A phenylalanine set in a loop rich in glycine and proline is the most distinctive residue of this site on a gamma-glutamylcyclotransferase family protein from Nitrobacteraceae. The binder was a 76-residue miniprotein, altered in steps, each compared with the best version so far, the working design. All structures and outcomes here came from computation, and none was measured in a laboratory.

Target sequence: MSELDCVFVYGTLMSGFDHPMSRRLAAGADLVGPASCRGRLYRVAHYPGLLHSDDAADVVHGELYRLRNVAELMAALDDYESIGPGFEPPTLYLREVVPVTLADGRVQQAWTYIYNRPVDEAKRIVSGKFLEK

Starting binder: NEDDEDEAFSDLDLALSFLFRFLMRAALRHVRAGDDEGMLAVIRAFRRLVERFGDEDYEDDYEFVLDQIRRFLARQ

This is the structural model for those sequences.
């Protein structure tokens, strides 16, 4: 069974942020480039959350990474996102596979973290972009 | 645009995001080790953050951590 080695990030894990987990991702993965997926982006606390959308006009922008050591780095990302054996459902995020569109138009399946708690529609980030570096 | 800036992610938001996740993982590590004193110290630190910033989002994060701890202990 093939192991998916790509992850789509749309918030604090994006390149250019000087935080411990973004540095670990940058050290253990290759940045493929800017990417987007179908969805809605929200301010859910001090961090963003991605929700699914059936509306083709709803797009979230982020980055695609290809992980060099998938098992090790996915476990670390899951732990950071409060998923996995140490956490009880319902978890803060769920890890799901979504199609992601690269800048050149290619579509790549990738893991991403879907927010798993209620959102406030007034806190939707309509641009779909995490705006600050 | 003041409303957009109020919803923007500041450097403080980013630092608190990492701190929240660190405290949650630390609390659960103490719980798994049976270290009640360590668990309570982390919970008190989290509560002080919530009281200092007074934001409903921080209250929700705090309650999520407590729920995770409760569910883990019930599983034992």
């Amino acid at each position: 069974m093939s192991e998916l080695d790509c992850v789509f990030v749309y918030g604090t894990l994006m390149s250019g942020f000087d935080h411990p987990m973004s540095r670990r991702l940058a050290a253990g993965a290759d940045l493929v480039g800017p990417a987007s997926c179908r969805g809605r982006l929200y301010r859910v606390a001090h961090y963003p959350g991605l929700l699914h959308s059936d509306d083709a006009a709803d797009v979230v922008h982020g980055e695609l990474y290809r992980l060099r050591n998938v098992a090790e780095l996915m476990a670390a990302l899951d732990d950071y996102e409060s998923i996995g054996p140490g956490f009880e459902p319902p978890t803060l995020y769920l890890r799901e596979v979504v199609p992601v569109t690269l800048a050149d138009g290619r579509v790549q399946q990738a893991w991403t973290y879907i927010y798993n708690r209620p959102v406030d529609e007034a806190k939707r980030i309509v641009s779909g972009k995490f705006l600050e570096k | 645009n003041e409303d957009d800036e109020d919803e923007a992610f500041s450097d403080l938001d980013l630092a608190l995001s990492f701190l929240f996740r660190f405290l949650m993982r630390a609390a659960l590590r103490h719980v798994r080790a049976g270290d009640d004193e360590g668990m309570l110290a982390v919970i008190r630190a989290f509560r002080r953050l919530v009281e200092r910033f007074g934001d409903e989002d921080y209250e929700d994060d705090y309650e999520f951590v407590l729920d995770q701890i409760r569910r883990f202990l019930a599983r034992q």

The starting binder had no reliably predicted position on the target.

The first step, M24L in the binder's first helix, ranked far higher and became the working design. The binder now settled into a defined pose, with Leu24 against that loop phenylalanine, the target's Phe87. Leucine is branched and less flexible than methionine, which may have given the ring a firmer surface, though there was no dependable earlier pose to compare.

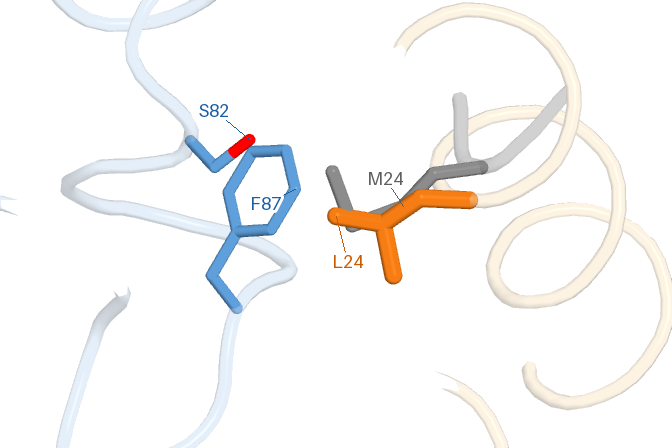
M24L near the target's Ser82 and Phe87, with the old side chain gray, the new one orange and target residues blue. These views use one predicted model apiece and draw its polar contacts as dashes; a bond that most other predictions lack is treated as absent in the text.

D6V, in the binder's N-terminal loop, was favored by the calculation and carried forward. Asp6 had touched the target's Ile125 and hydrogen-bonded to Ser127 and the Val126 backbone, whereas Val6 lay against Arg43 and Lys123. The loop gave up contacts with the target's Leu131 and Lys133, and its Glu7 backbone gained a hydrogen bond to Arg43. Binder Leu14 and Asp57 also reached the target's Phe17 and His46, respectively. Valine probably suited the hydrocarbon stems of arginine and lysine, helping to reseat the loop.

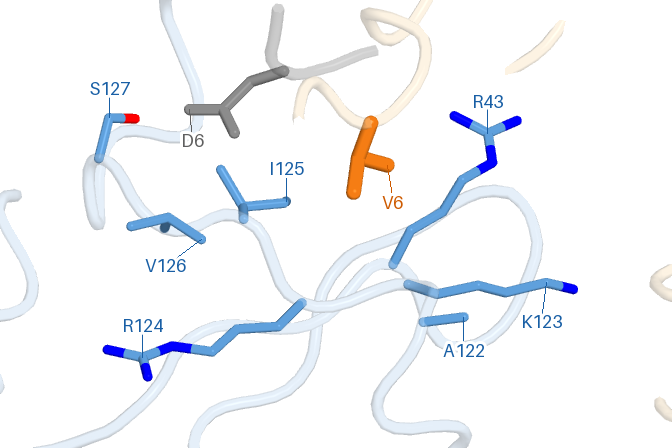
D6V beside the target's Arg43 and the stretch from Ala122 to Ser127.

F18W, in the first helix, ranked higher and was kept. Phe18 had rested on the target's Thr12 and His19; Trp18 retained His19 and reached Tyr80. The larger indole plausibly spanned those rings better, outweighing the loss of binder Asp57's contact with His46.

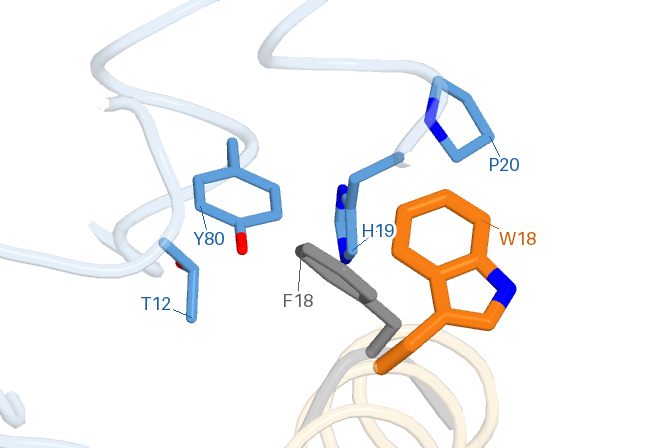
F18W among the target's Thr12, His19, Pro20 and Tyr80.

With F64Y, in the third helix, the ranking was essentially unchanged, so phenylalanine stayed. Phe64 had contacted the target's Thr91, Leu92 and Arg117. Tyr64 kept only Leu92 but added a hydrogen bond to its backbone, while binder Val6 slipped off Lys123. The new polar contact seems to have roughly paid for the lost packing.

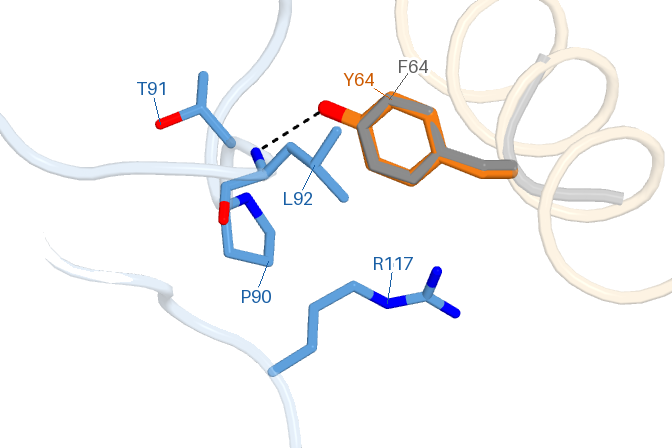
F64Y with the target's Pro90, Thr91, Leu92 and Arg117.

V6N ranked lower and was dropped. Asn6 found no lasting partner in place of the target's Arg43 and Lys123, and the Glu7 backbone bond to Arg43 disappeared. Since both aspartate and asparagine trailed valine, this loop position appeared to prefer a nonpolar side chain.

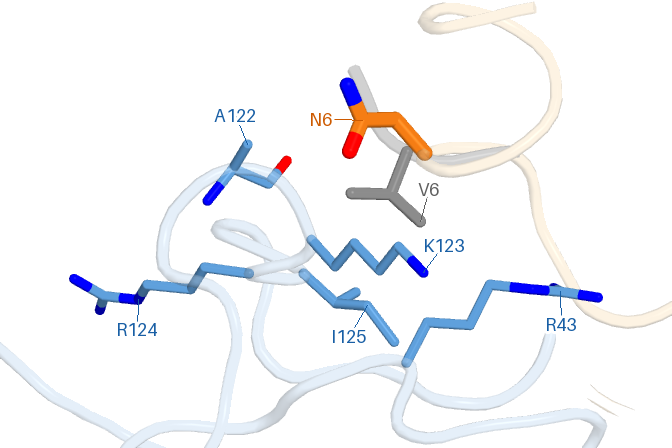
V6N near the target's Arg43, Lys123 and Ile125.

The calculation strongly disfavored E7D/F9N, in the same loop, and the pair was discarded. The binder no longer had a trustworthy pose. Glu7 had bonded to the target's Arg43 through its backbone, which aspartate could in principle also do, while Phe9 had nestled among Arg43, His46, Tyr47, Pro48, Ile125 and Phe130. Losing that ring was the likelier cause, but the replacements were not separated.

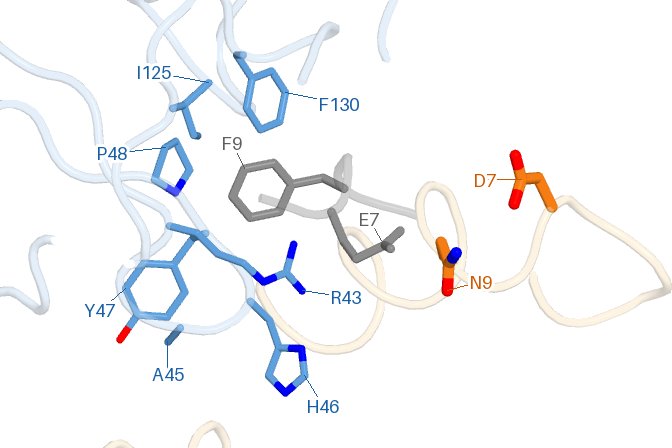
E7D/F9N laid onto the earlier design's pose, near the target's Arg43, His46, Tyr47 and Phe130.

D61M, in the third helix, ranked far lower and was not kept. Asp61 had both touched and hydrogen-bonded to the target's Tyr47. Met61 spread over Val44, Ala45 and Tyr47 but lacked that bond. Binder Asp55 traded its hydrogen bond to His46 for a salt bridge with Lys123, and Phe72 left the target's Glu88. Extra nonpolar contact apparently could not make up for the disturbed polar network.

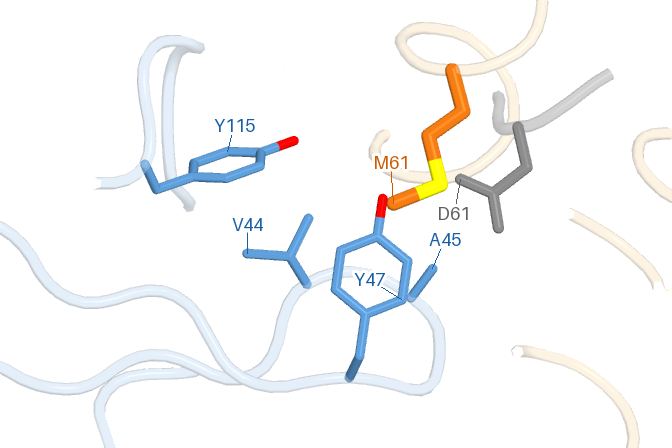
D61M with the target's Val44, Ala45, Tyr47 and Tyr115.

F9V was heavily disfavored and set aside. With this replacement alone, the predicted pose became unreliable. Valine is hydrophobic but probably too short to fill the space Phe9 had occupied between the target's His46, Tyr47, Pro48 and Phe130.

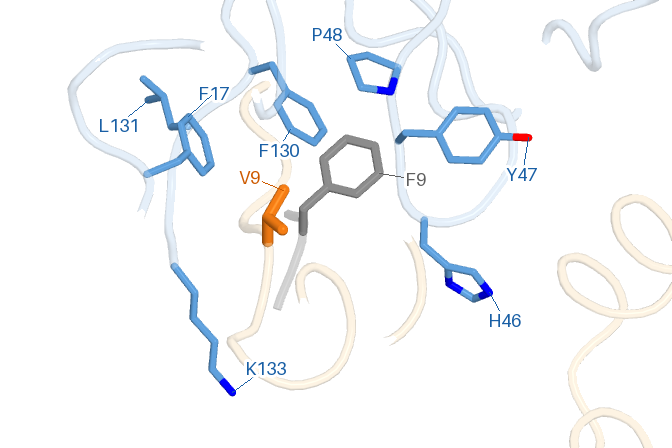
F9V near the target's His46, Tyr47, Pro48 and Phe130.

R25F, in the first helix, also ranked far lower and was dropped. Arg25 had formed a salt bridge with the target's Asp79 while lying against Phe87; with Phe25, no dependable pose emerged. A ring might seem a good neighbor for Phe87, but it offers the aspartate no countercharge, which may explain the result.

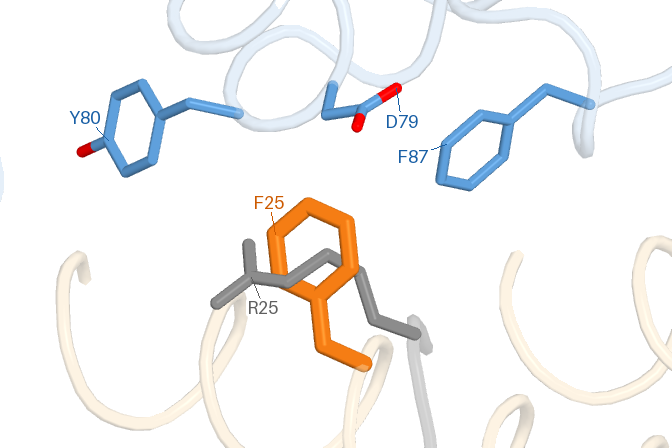
R25F beside the target's Asp79, Tyr80 and Phe87.

A8P/L28M was favored and became the working design. In the loop, Ala8 had only grazed the target's Arg43 and Lys133, whereas Pro8 made a backbone hydrogen bond to Arg43. In the first helix, Met28 lay on Phe87 as Leu28 had. Proline may have stiffened the loop in a useful shape, although neither replacement was tried alone and neither can take the credit.

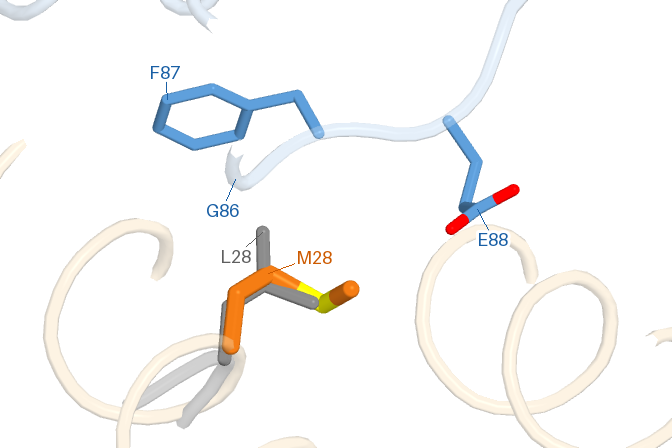
L28M against the target's Gly86, Phe87 and Glu88.

F9Q/R25F ranked far lower and was discarded. The pose was again uncertain, with the Phe9 ring gone from the target's cleft around Tyr47 and the Arg25 charge gone from beside Asp79. R25F had already done as much by itself, so this step said little about glutamine.

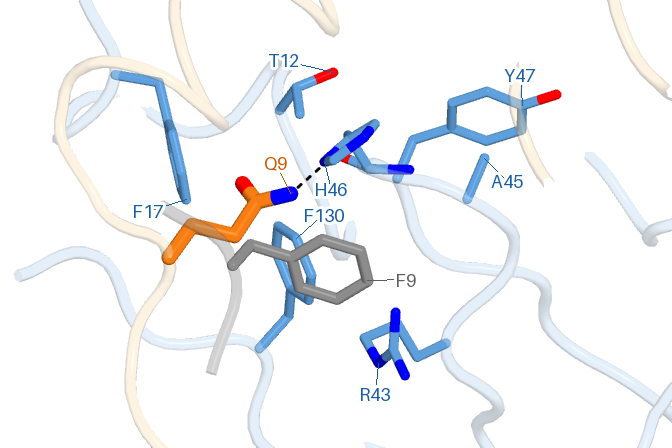
F9Q near the target's Arg43, His46, Tyr47 and Phe130.

E5H, in the N-terminal loop, came out about level, and glutamate was retained. Glu5 had a salt bridge with the target's Lys133, while His5 had no persistent partner. Meanwhile binder Asp3 picked up Ile125 and the Val126 backbone, and Trp18 regained a contact with Tyr80 that had lapsed. The salt bridge was either worth little or offset by these gains.

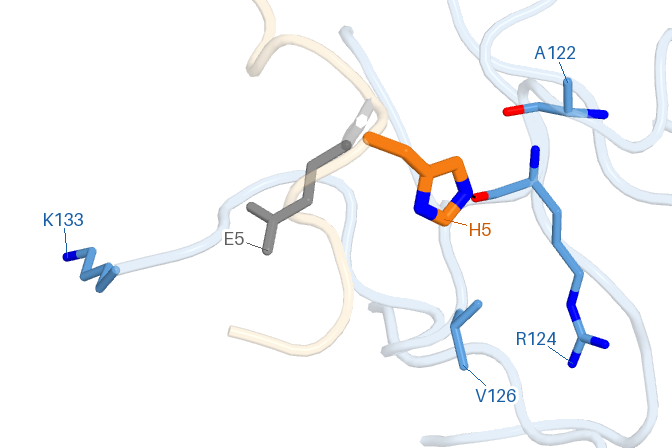
E5H with the target's Ala122, Arg124, Val126 and Lys133.

The calculation disfavored D61E, so Asp61 stayed. Glu61 preserved the hydrogen bond and packing with the target's Tyr47 and added Ala45, so the contacts did not explain the decline. The extra methylene may have made the geometry less comfortable. Still, this drop was smaller than with methionine, consistent with a need for the carboxylate.

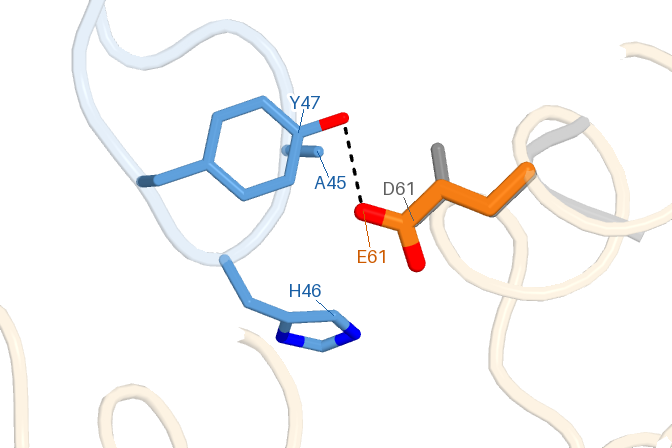
D61E beside the target's Ala45, His46 and Tyr47.

D57I, in the third helix, ranked far lower and was dropped. Asp57 had touched the target's Ala45, and Ile57 touched His46 as well, but binder Asp55 lost its hydrogen bond to that histidine. As with D61M, a wider nonpolar contact came with the loss of this nearby bond, which may have mattered more.

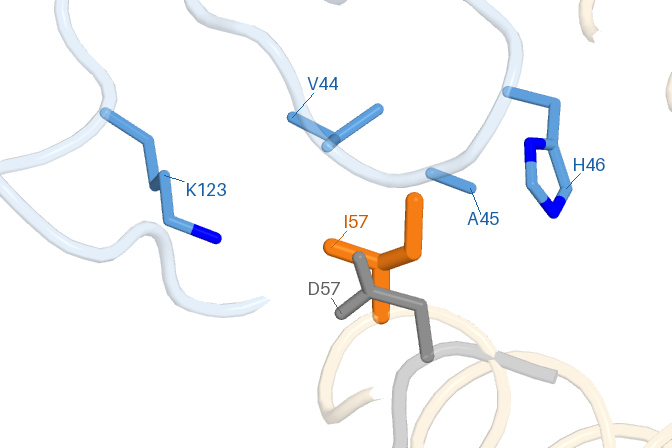
D57I near the target's Val44, Ala45, His46 and Lys123.

S17F, in the first helix, was strongly disfavored and not kept. Ser17 had fitted against the target's His46 and Tyr47, while the binder's new phenylalanine contacted only Tyr47. There was probably too little room for a ring where the helix passed so close to the target loop.

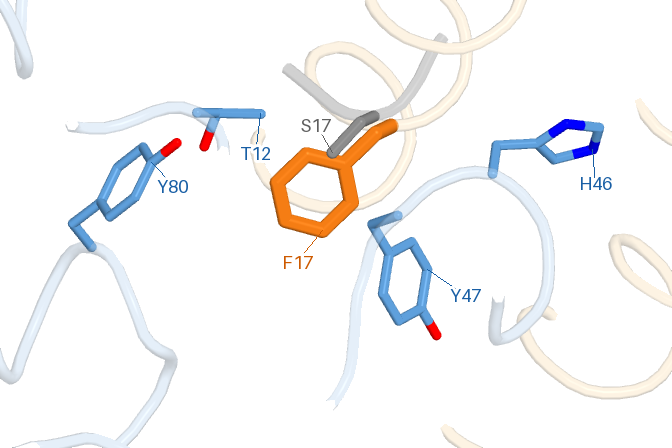
S17F among the target's Thr12, His46, Tyr47 and Tyr80.

F9H ranked far lower and was set aside. His9 left the cleft around the target's Tyr47 and lay on Phe17 and Leu131 instead. Binder Glu7 and Asp13 lost their links to Arg43, and Ser17 came off Tyr47, despite new hydrogen bonds from Arg32 to the Pro85 backbone and from Tyr58 to His46. A smaller, more polar ring was apparently no substitute for phenylalanine.

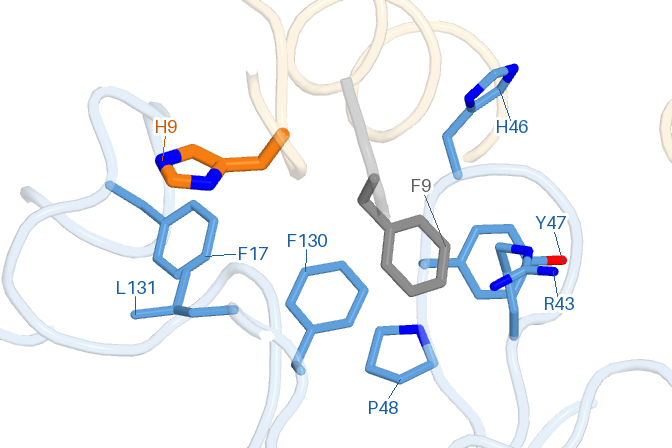
F9H with the target's Phe17, Arg43, Tyr47, Phe130 and Leu131.

L16E, in the first helix, was heavily disfavored and discarded. Leu16 had lain against the target's His46. Glu16 kept that contact and added a hydrogen bond, and binder Asp57 also reached the histidine, so the contacts gave no clear reason for the fall. One possibility is that another carboxylate was costly where the binder's Asp13, Asp55 and Asp57 already gathered.

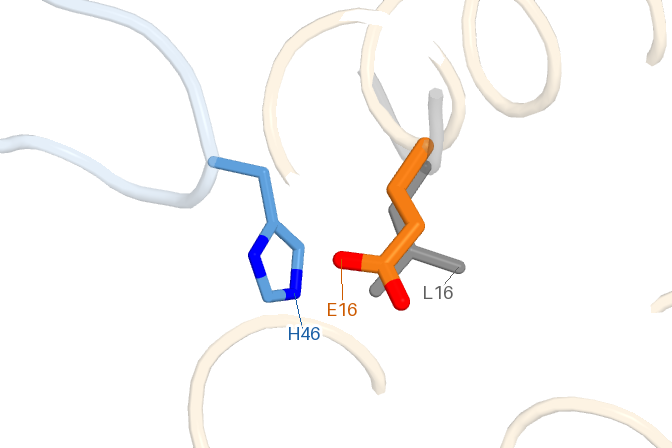
L16E next to the target's His46.

F9Y/L24V ranked lower and was not adopted. Tyr9 held most of the phenylalanine's contacts, losing the target's Ile125 but hydrogen-bonding to the Ala45 and Tyr47 backbones. Val24 still touched Phe87, as Leu24 had. Binder Gln68 gained Phe87, while Arg25 lost it, Asp13 stopped packing against His46, and Phe64 left Arg117. This was the mildest setback involving position 9, suggesting that the cleft accepted a similar ring, but the cost could have come from either replacement.

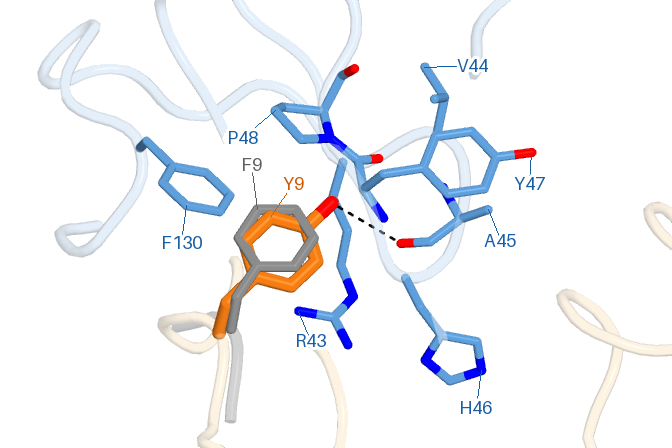
F9Y near the target's Arg43, Ala45, Tyr47 and Phe130.

D57G/R75K, both in the third helix, ranked far lower and was dropped. Gly57 scarcely reached the target's Ala45, where Asp57 had rested, and binder Asp55 again lost its bond to His46. Lys75 maintained the salt bridge that Arg75 had made with the target's Glu88. That points tentatively to glycine, which also tends to weaken helices, though the two were not tested apart.

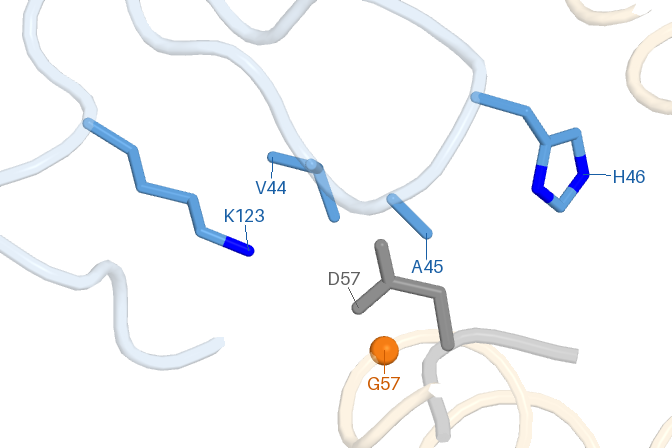
D57G near the target's Val44, Ala45, His46 and Lys123.

The best design overall was the one reached with A8P/L28M. It carried D6V/A8P/F18W/M24L/L28M, ranked far higher than the start and had a confidently predicted interface.

Final binder: NEDDEVEPFSDLDLALSWLFRFLLRAAMRHVRAGDDEGMLAVIRAFRRLVERFGDEDYEDDYEFVLDQIRRFLARQ

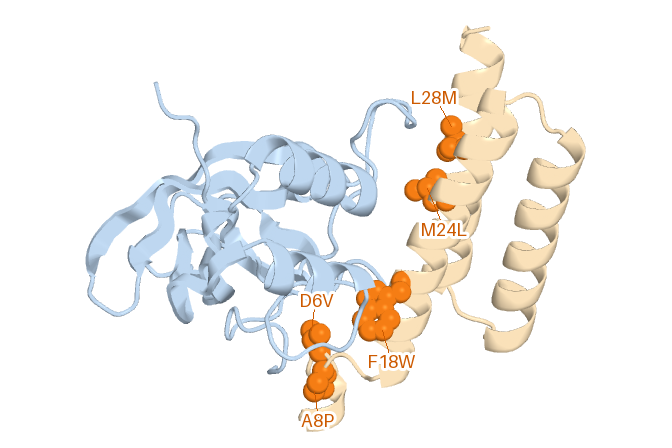
The whole final complex, with the target pale blue, the binder pale orange and side chains that differ from the start as orange spheres.

Taken together, the predictions favored a binder that engaged both the target's His46 and Tyr47 region and its Phe87 loop. In the former, they favored phenylalanine at binder position 9, filling the cleft lined by Arg43, Pro48, Ile125 and Phe130, with nonpolar Val6 nearby and the backbone of positions 7 and 8 bonded to Arg43. Around His46 and Tyr47 they preferred a small residue at 17, leucine at 16 and aspartates at 57 and 61, with Asp55 keeping its hydrogen bond to His46.

At the target's Phe87, the calculation favored leucine at binder position 24, accompanied by Met28, and an arginine at 25 paired with Asp79. Tryptophan was preferred at 18, beside His19. The third helix covered the target's Glu88 through Gln68, Arg71, Phe72 and Arg75, contacts that went largely untested, while binder positions 5 and 64 each tolerated the one alternative tried.

The predictions argued against a smaller side chain at 9, a polar one at 6, bulk at 17, an acid at 16, loss of the charge at 25, and hydrophobic replacements for the aspartates at 57 and 61. An added contact often failed to help, especially when existing hydrogen bonds to the target's Arg43, His46 or Tyr47 were lost along the way.